Scientist: The binder covers a surface of bacterial small ribosomal subunit protein uS5 where strands run beside helices, exposing hydrophobic side chains among arginines.

The target sequence is: MNTQINQEEEKQIVIEIRRVTKVTKGGKNLSFRALVVVGNGKGKAGFGIGKAGEVPEAIRKGAEKAKKNMITIPLKGTTIPHSVEAKAGASKVILKPASKGHGMVVGRTMRAFLQVAGIKDITGKCLGSTNPINVVNATVKALLKLKPTKEIVNETSST

The starting minibinder is: PESMAERVLRYLEEQKEKLGDELEKVIDSFEKIFRKMLKNGNSDENLEVFLEMMEDFFKEEEQQ

Computed backbone of the complex, before any changes:
């Protein structure tokens, strides 16, 4: 459950945090990398990777990048309009529509992205590598293959 | 019969005892994020994702 305090309707999930070592002129510093997904719950979602010396800052940077790189996903009700698949790196993602009430049957990384996008009923599989960066990339690539149902429902606007 | 929130709290306490002060700031950051998730009423599924993310992080730290 997300509560909007500043009138922005945004969902955010952190998928992965890893420690990375960053060498600077001031010496060795502990750095963190955060993989963050954000979305509006209404068909827009994105992901970003942030790096910083502290976890909260890495998350903030990741969320900022995710907001700048959001995609629009053509939804069909609570699901996607048709099956899609894509590869990224050593990962392959397959997504299939599901009926209302089916729920989300996917792996953890795909779930995070699909959840912030507002998809509630879907089935998916991840083949090959389960690396979260590859999986989320493949998920985005697959979703970009979706055909929009219609952009405008204005059948009576002309003669 | 342990709740997901109790599992997360127990895990954080175990990491505090295990790792000492080297990753204390990371553990403090995770605890702060967790408390915010509880205040916002996050679902057990979201708490489970958070726990698994932390488990992956600390597994990486234990490998040398």
């Amino acid at each position: 459950m997300n509560t909007q305090i500043n009138q922005e309707e945004e969902k955010q999930i952190v998928i992965e945090i890893r420690r990375v070592t960053k060498v600077t002129k001031g010496g060795k510093n502990l750095s963190f990398r955060a993989l963050v997904v954000v979305g509006n719950g209404k068909g827009k979602a994105g992901f970003g990777i942030g790096k910083a010396g502290e976890v909260p800052e890495a998350i903030r940077k990741g969320a900022e990048k995710a907001k700048k790189n959001m995609i629009t996903i053509p939804l069909k009700g609570t699901t996607i309009p048709h099956s899609v698949e894509a590869k990224a790196g050593a990962s392959k993602v397959i997504l299939k529509p599901a009926s209302k009430g089916h729920g989300m049957v996917v792996g953890r990384t795909m779930r995070a992205f699909l959840q912030v996008a507002g998809i509630k009923d879907i089935t998916g599989k991840c083949l090959g590598s389960t690396n979260p960066i590859n999986v989320v990339n493949a998920t985005v690539k697959a979703l970009l293959k979706l055909k929009p149902t219609k952009e405008i429902v204005n059948e009576t606007s002309s003669t | 019969p342990e709740s997901m929130a109790e599992r997360v709290l127990r895990y954080l306490e175990e990491q505090k005892e295990k790792l000492g002060d080297e990753l204390e700031k990371v553990i403090d950051s995770f605890e702060k994020i967790f408390r915010k998730m509880l205040k916002n009423g996050n679902s057990d599924e979201n708490l489970e994702v958070f726990l698994e993310m932390m488990e992956d992080f600390f597994k990486e730290e234990e490998q040398q």

Colleague: The binder meets that surface with its second and third helices. The structures are computed rather than measured, as is every verdict on whether a substitution strengthens, weakens or maintains binding.

Scientist: With that design as the baseline, what does E60D do?

Colleague: It is predicted to be neutral, so the baseline stays. Binder E60, late in helix 3, forms a salt bridge with target R18. The shorter aspartate has no steady contact, suggesting that this bridge alone is dispensable.

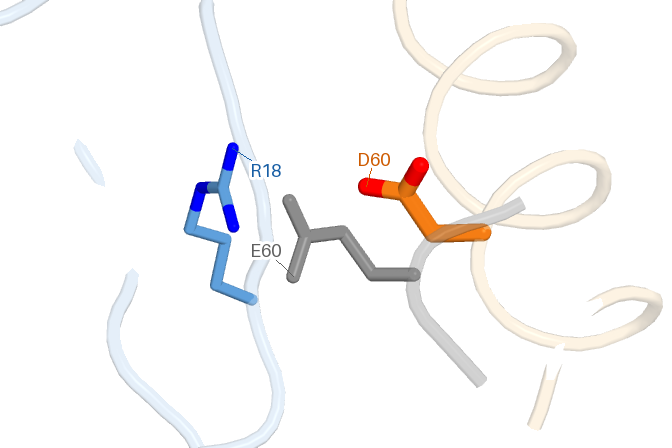
E60D beside target R18, with the old side chain gray, the new one orange and target residues blue. Dashes in these pictures mark polar contacts in a single prediction; the text goes by what most predictions agree on, which may be fewer bonds.

Scientist: What about F30L+E52P+E60D+E61K?

Colleague: Predicted affinity decreases. In the baseline, F30 in helix 2 rests on target I17, while helix 3's E52, E60 and E61 pair with target R108, R18 and R19. The mutant has no reliable placement. Proline may disrupt the helix and lysine may repel R19, but their effects can't be separated.

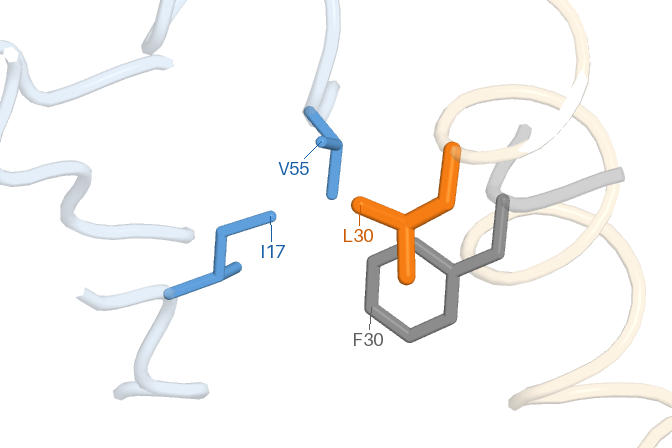
F30L with target I17 and V55.

Scientist: And E52D+M53I+F57P+E61R, all in helix 3?

Colleague: That is expected to reduce affinity too. Binder M53 normally lies across target I15, E16 and I17, and F57 against I17, R18 and F32. Both change, along with the partners of R108 and R19. The binding mode becomes uncertain, plausibly through lost packing, a distorted helix or charge repulsion.

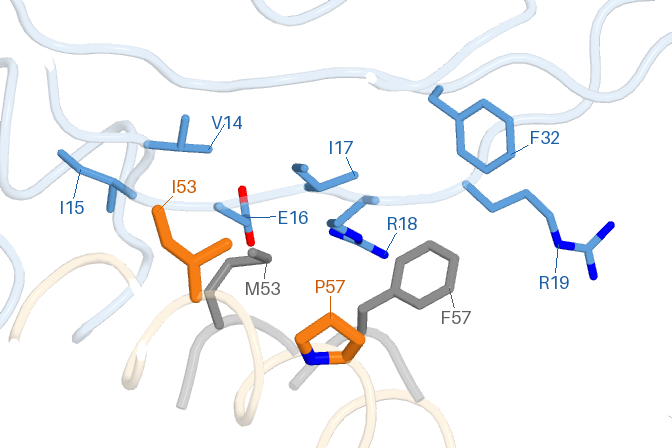
M53I+F57P overlaid on the baseline's pose, with target V14 through R19 and F32.

Scientist: How does E45K+M53A fare?

Colleague: It is predicted to be deleterious, with no dependable pose. Lysine puts a positive charge where binder E45, early in helix 3, pairs with target R111. Alanine removes most of the side chain covering the target strand. Either could account for the result.

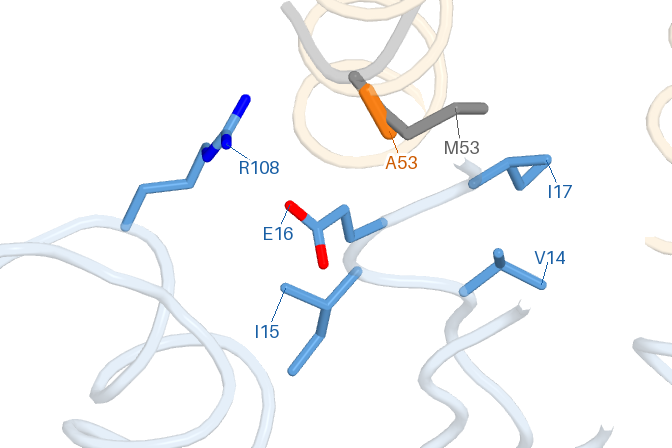
M53A with target V14 through I17 and R108.

Scientist: What happens with I33R+D56N?

Colleague: Predicted affinity holds steady. In helix 2, binder I33 touches target I59; arginine keeps that contact and adds V14, presumably using its long hydrocarbon stem. In helix 3, N56 gives up D56's salt bridge to target R108. The changes may be individually mild or may offset each other. Neither is kept.

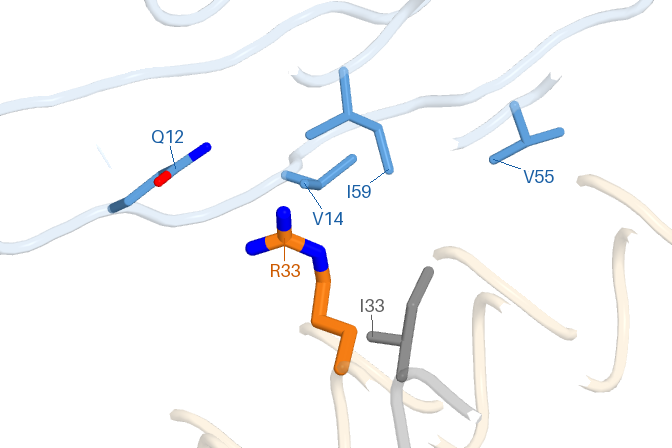
I33R with target Q12, V14, V55 and I59.

Scientist: And F30Q+N46D?

Colleague: This pair is expected to reduce affinity, and its position on the target is unresolved. Glutamine replaces the ring against target I17 with a polar group. Aspartate replaces binder N46 in helix 3, which hydrogen bonds to target Q115. Either polar group might be costly near hydrophobic surface.

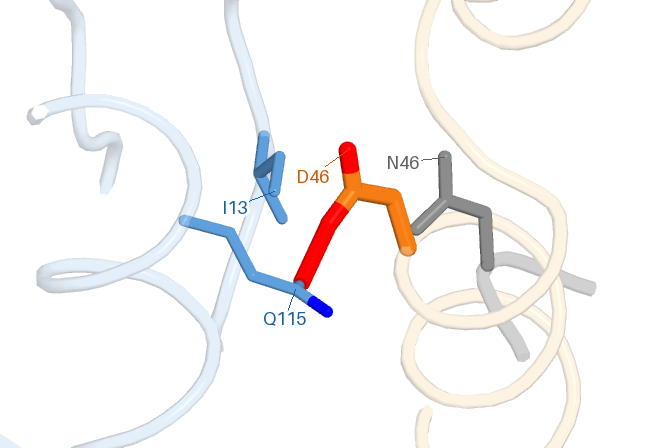
N46D with target I13 and Q115.

Scientist: What does D21E+N46F do?

Colleague: It is predicted to be neutral and isn't adopted. Binder position 21, in a loop, has no steady contact either way. F46 trades the hydrogen bond for packing against target K11, I13, Q115 and V116, and binder M53 gains V14. However, the salt bridge from binder E52 to R108 disappears, perhaps cancelling the gain.

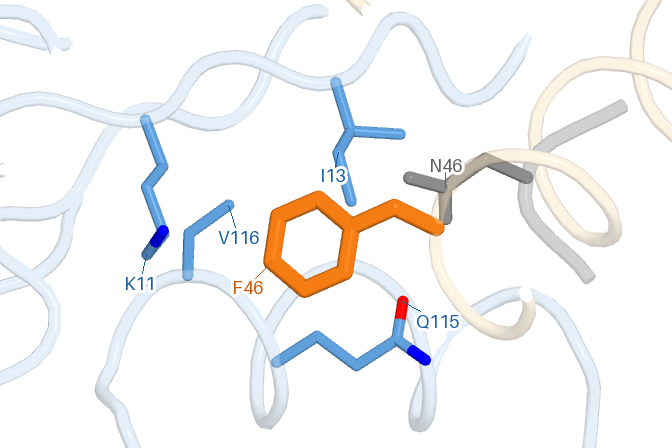
N46F with target K11, I13, Q115 and V116.

Scientist: What about F57Q by itself?

Colleague: Predicted affinity decreases, and the mutant can't be placed with confidence. This isolates the binder ring lying against target I17, R18 and F32. A flexible, polar glutamine probably covers that largely hydrophobic patch poorly.

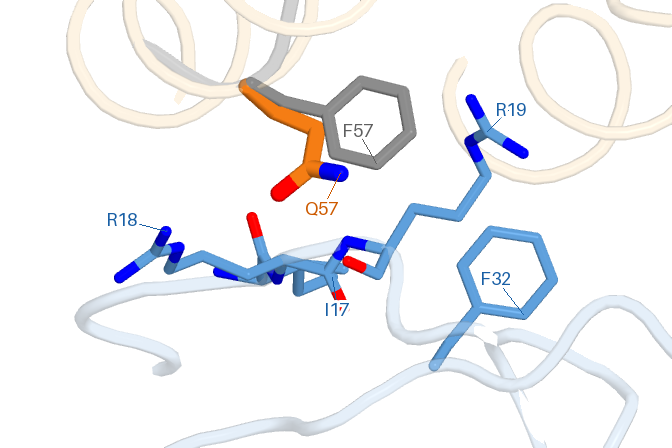
F57Q overlaid on the baseline's pose, with target I17, R18, R19 and F32.

Scientist: And N42Q+V49P+F57E+E60L?

Colleague: The combination is predicted to be deleterious and leaves the pose uncertain. Binder N42, in a loop, has no steady contact to lose. In helix 3, though, proline replaces V49 against target R108, a charge replaces the F57 ring, and leucine can't pair with R18. Several of these could contribute.

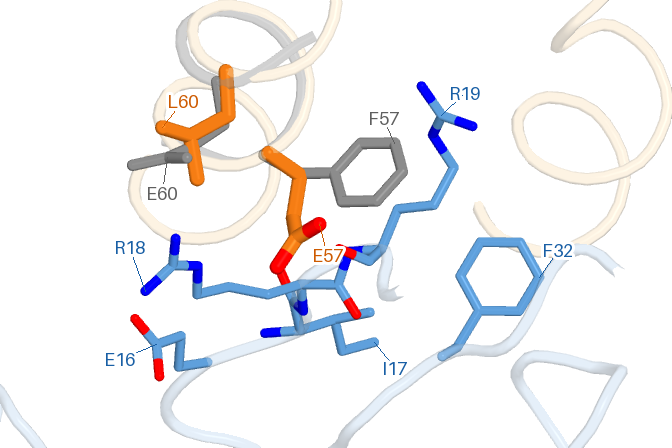
F57E+E60L overlaid on the baseline's pose, with target E16 through R19 and F32.

Scientist: How about L23I+E45K+V49I+E61R?

Colleague: Predicted affinity decreases, again without a trustworthy pose. The isoleucines are conservative replacements for binder L23, a loop residue grazing target R19, and V49. The charge reversals seem likelier causes, since they put positive groups where glutamates pair with target R111 and R19.

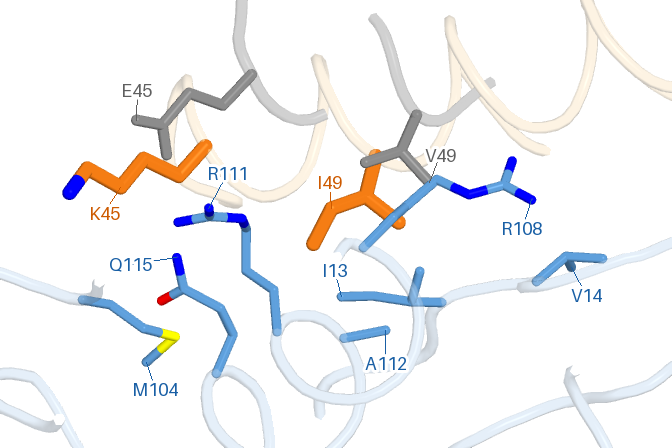
V49I+E45K with target residues including I13, R108, R111 and Q115.

Scientist: What comes of E22K+Q63N?

Colleague: Predicted affinity is essentially unchanged, so the starting design remains the baseline. Binder positions 22, in a loop, and 63, at the end of helix 3, have no steady target contact before or after. That may be why even a charge reversal is tolerated.

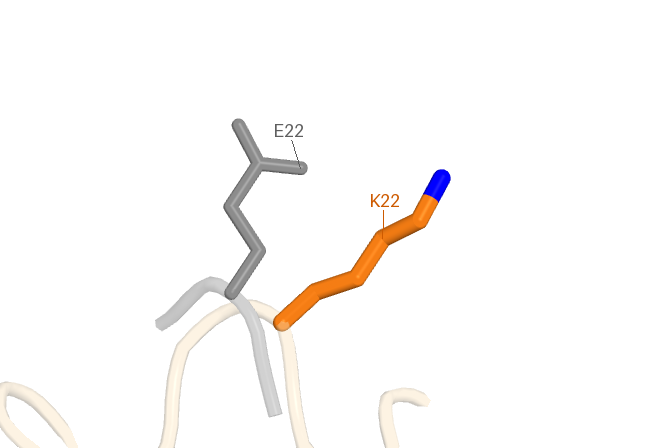
E22K, with no target residue near enough to be drawn.

Scientist: And N46Y alone?

Colleague: Predicted affinity increases, making this the new baseline. Binder Y46 gives up the hydrogen bond to target Q115 and lies against K11 and I13, while binder M53 gains V14. The ring probably covers hydrophobic surface that asparagine can't. The earlier phenylalanine mutant packs here too without an overall gain, but it also carries D21E and loses the E52 salt bridge, which this one keeps.

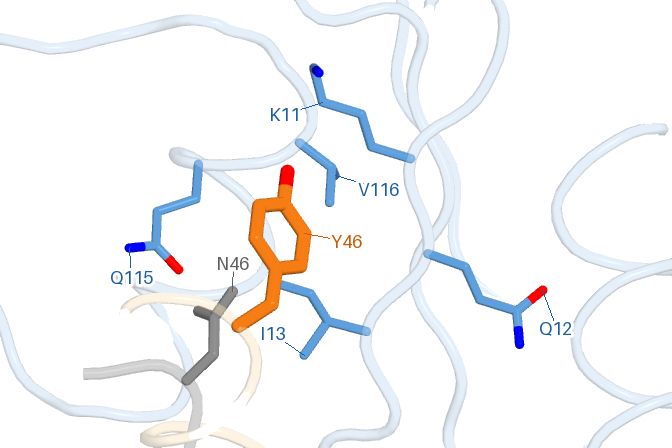
N46Y with target K11, Q12, I13, Q115 and V116.

Scientist: On that baseline, what does N40S+F57Y do?

Colleague: It is expected to reduce affinity, and no clear pose emerges. Binder N40, in helix 2, has no steady contact, so suspicion falls on position 57. Tyrosine's hydroxyl may fit poorly by target I17 and F32, although this pair doesn't isolate it.

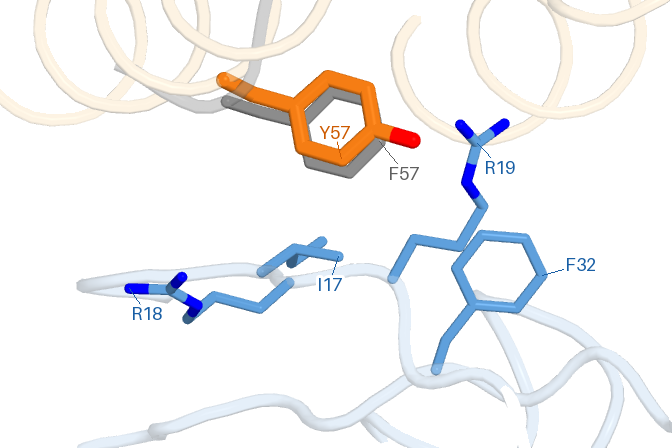
F57Y with target I17, R18, R19 and F32.

Scientist: What about L23W+M53I+D56Y+Q64D?

Colleague: Predicted affinity decreases sharply, with no reliable placement. Binder L23 and the terminal Q64 only brush target R19. More centrally, branched isoleucine may not match methionine's reach along target V14 to I17, and tyrosine removes D56's charge pairing with R108. No single cause stands out.

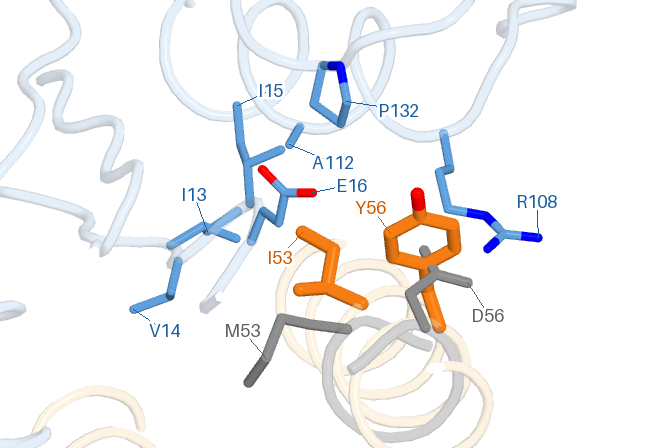
M53I+D56Y with target residues including V14, I15, E16 and R108.

Scientist: And N40K+V49Y?

Colleague: That is expected to enhance affinity greatly, and both substitutions enter the baseline. Binder V49 touches target I13 in the N46Y design. Tyrosine keeps that contact, extends to R111, A112 and Q115, and hydrogen bonds to Q115. Binder I33 also gains target P56. K40 has no steady contact here, so better filling between the target's strand and helix is the likelier explanation, though unproven.

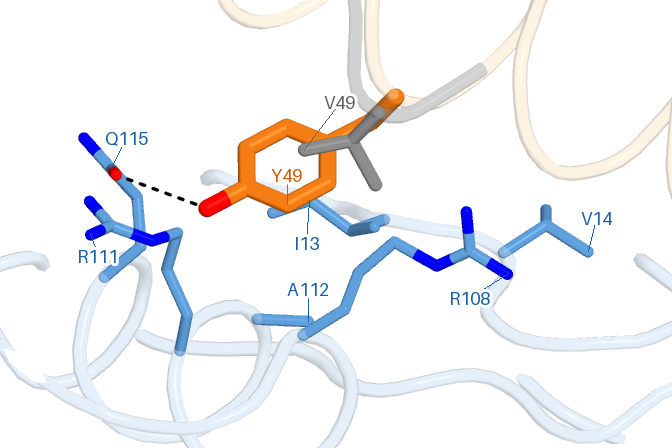
V49Y with target I13, V14, R108, R111, A112 and Q115.

Scientist: How does S29F+N42E compare with that?

Colleague: It is predicted to be strongly deleterious. Binder S29, in helix 2, sits against target P56, and phenylalanine spreads over E54, V55 and P56. Loop position 42 still has no steady contact. The added contacts don't explain the loss.

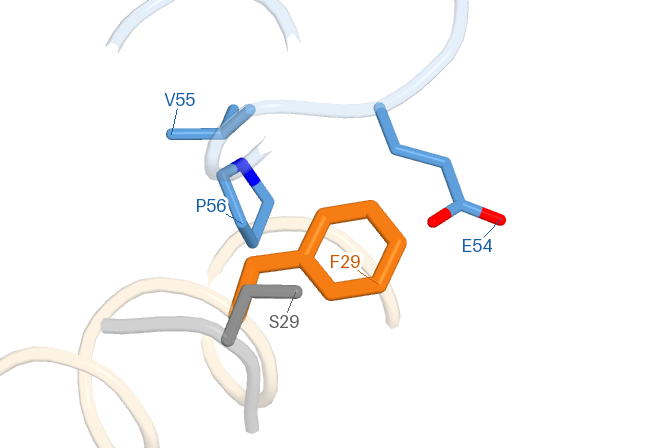
S29F with target E54, V55 and P56.

Scientist: What about L23K+S29F?

Colleague: Predicted affinity decreases here as well, though less. Binder F29 makes the same contacts, K23 loses leucine's light touch on target R19, and I33 loses P56. Since both mutants share F29, its bulk may interfere with how helix 2 settles, but neither tests it alone.

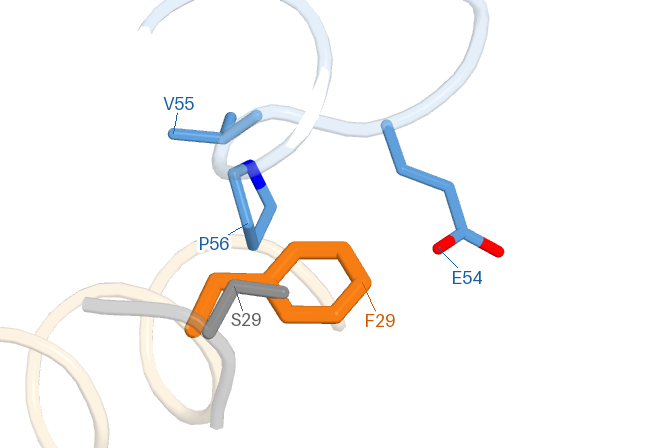
S29F from L23K+S29F, with target E54, V55 and P56.

Scientist: And V26T+E45V+Y49L+F50H?

Colleague: This set is predicted to be beneficial and is carried forward. In helix 2, binder T26 keeps valine's contact with target V55 but loses F32. V45 replaces the baseline glutamate's hydrogen bond to Q115 with packing on R111 and Q115. L49 keeps I13, R111 and A112, exchanging Q115 for R108, while binder Y46 picks up Q115. Position 50 has no steady contact either way.

Elsewhere, binder F30 loses target V55, I33 loses P56, and F57 loses R18. A snugger hydrophobic fit around positions 45 to 49 may outweigh those losses, but no substitution can be credited individually.

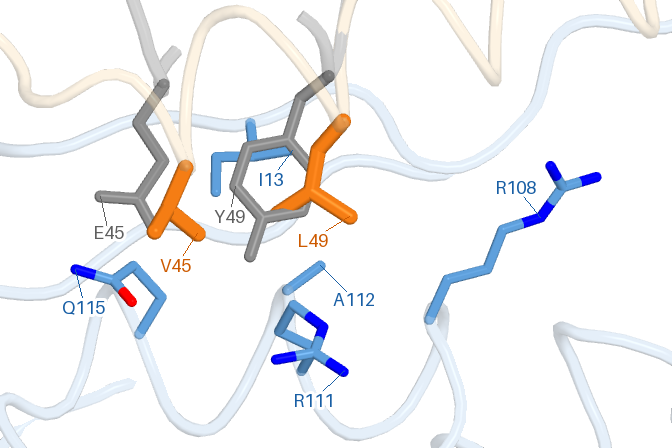
Y49L+E45V with target I13, R108, R111, A112 and Q115.

Scientist: Which design is best overall?

Colleague: That one, which is V26T+N40K+E45V+N46Y+V49L+F50H relative to the start. Its predicted affinity is far higher, and its interface is confidently modelled.

Its sequence is: PESMAERVLRYLEEQKEKLGDELEKTIDSFEKIFRKMLKKGNSDVYLELHLEMMEDFFKEEEQQ

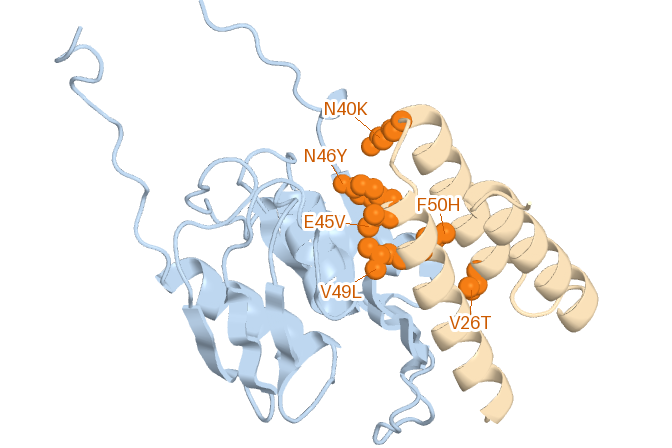
The final complex, with the target pale blue, the binder pale orange and side chains differing from the start as orange spheres.

Scientist: So what does this target want from a binder?

Colleague: The predictions favor a hydrophobic face along helix 3. Binder V45, Y46 and L49 cover target I13 and the neighboring helix from R108 to Q115. Tyrosine at 46 has the most direct support, and the leading designs have tyrosine or leucine at 49. Flexible M53 follows the target strand from V14 to I17, and phenylalanines at 30 and 57 cover I17, with F57 also reaching F32.

Around that core, they favor acidic binder residues facing target arginines: E52 and D56 at R108, E60 at R18 and E61 at R19, although some individual bridges seem expendable. Small T26 and S29 sit against target V55 and P56. In the final model, binder K25 also pairs with target E54, and K40 hydrogen bonds to the backbone of E10.

They argue against a polar replacement for F57. Less conclusively, because the substitutions come in combinations, they disfavor replacing F30 or M53, bulk at 29, prolines within helix 3, and positive charges facing target R19 or R111.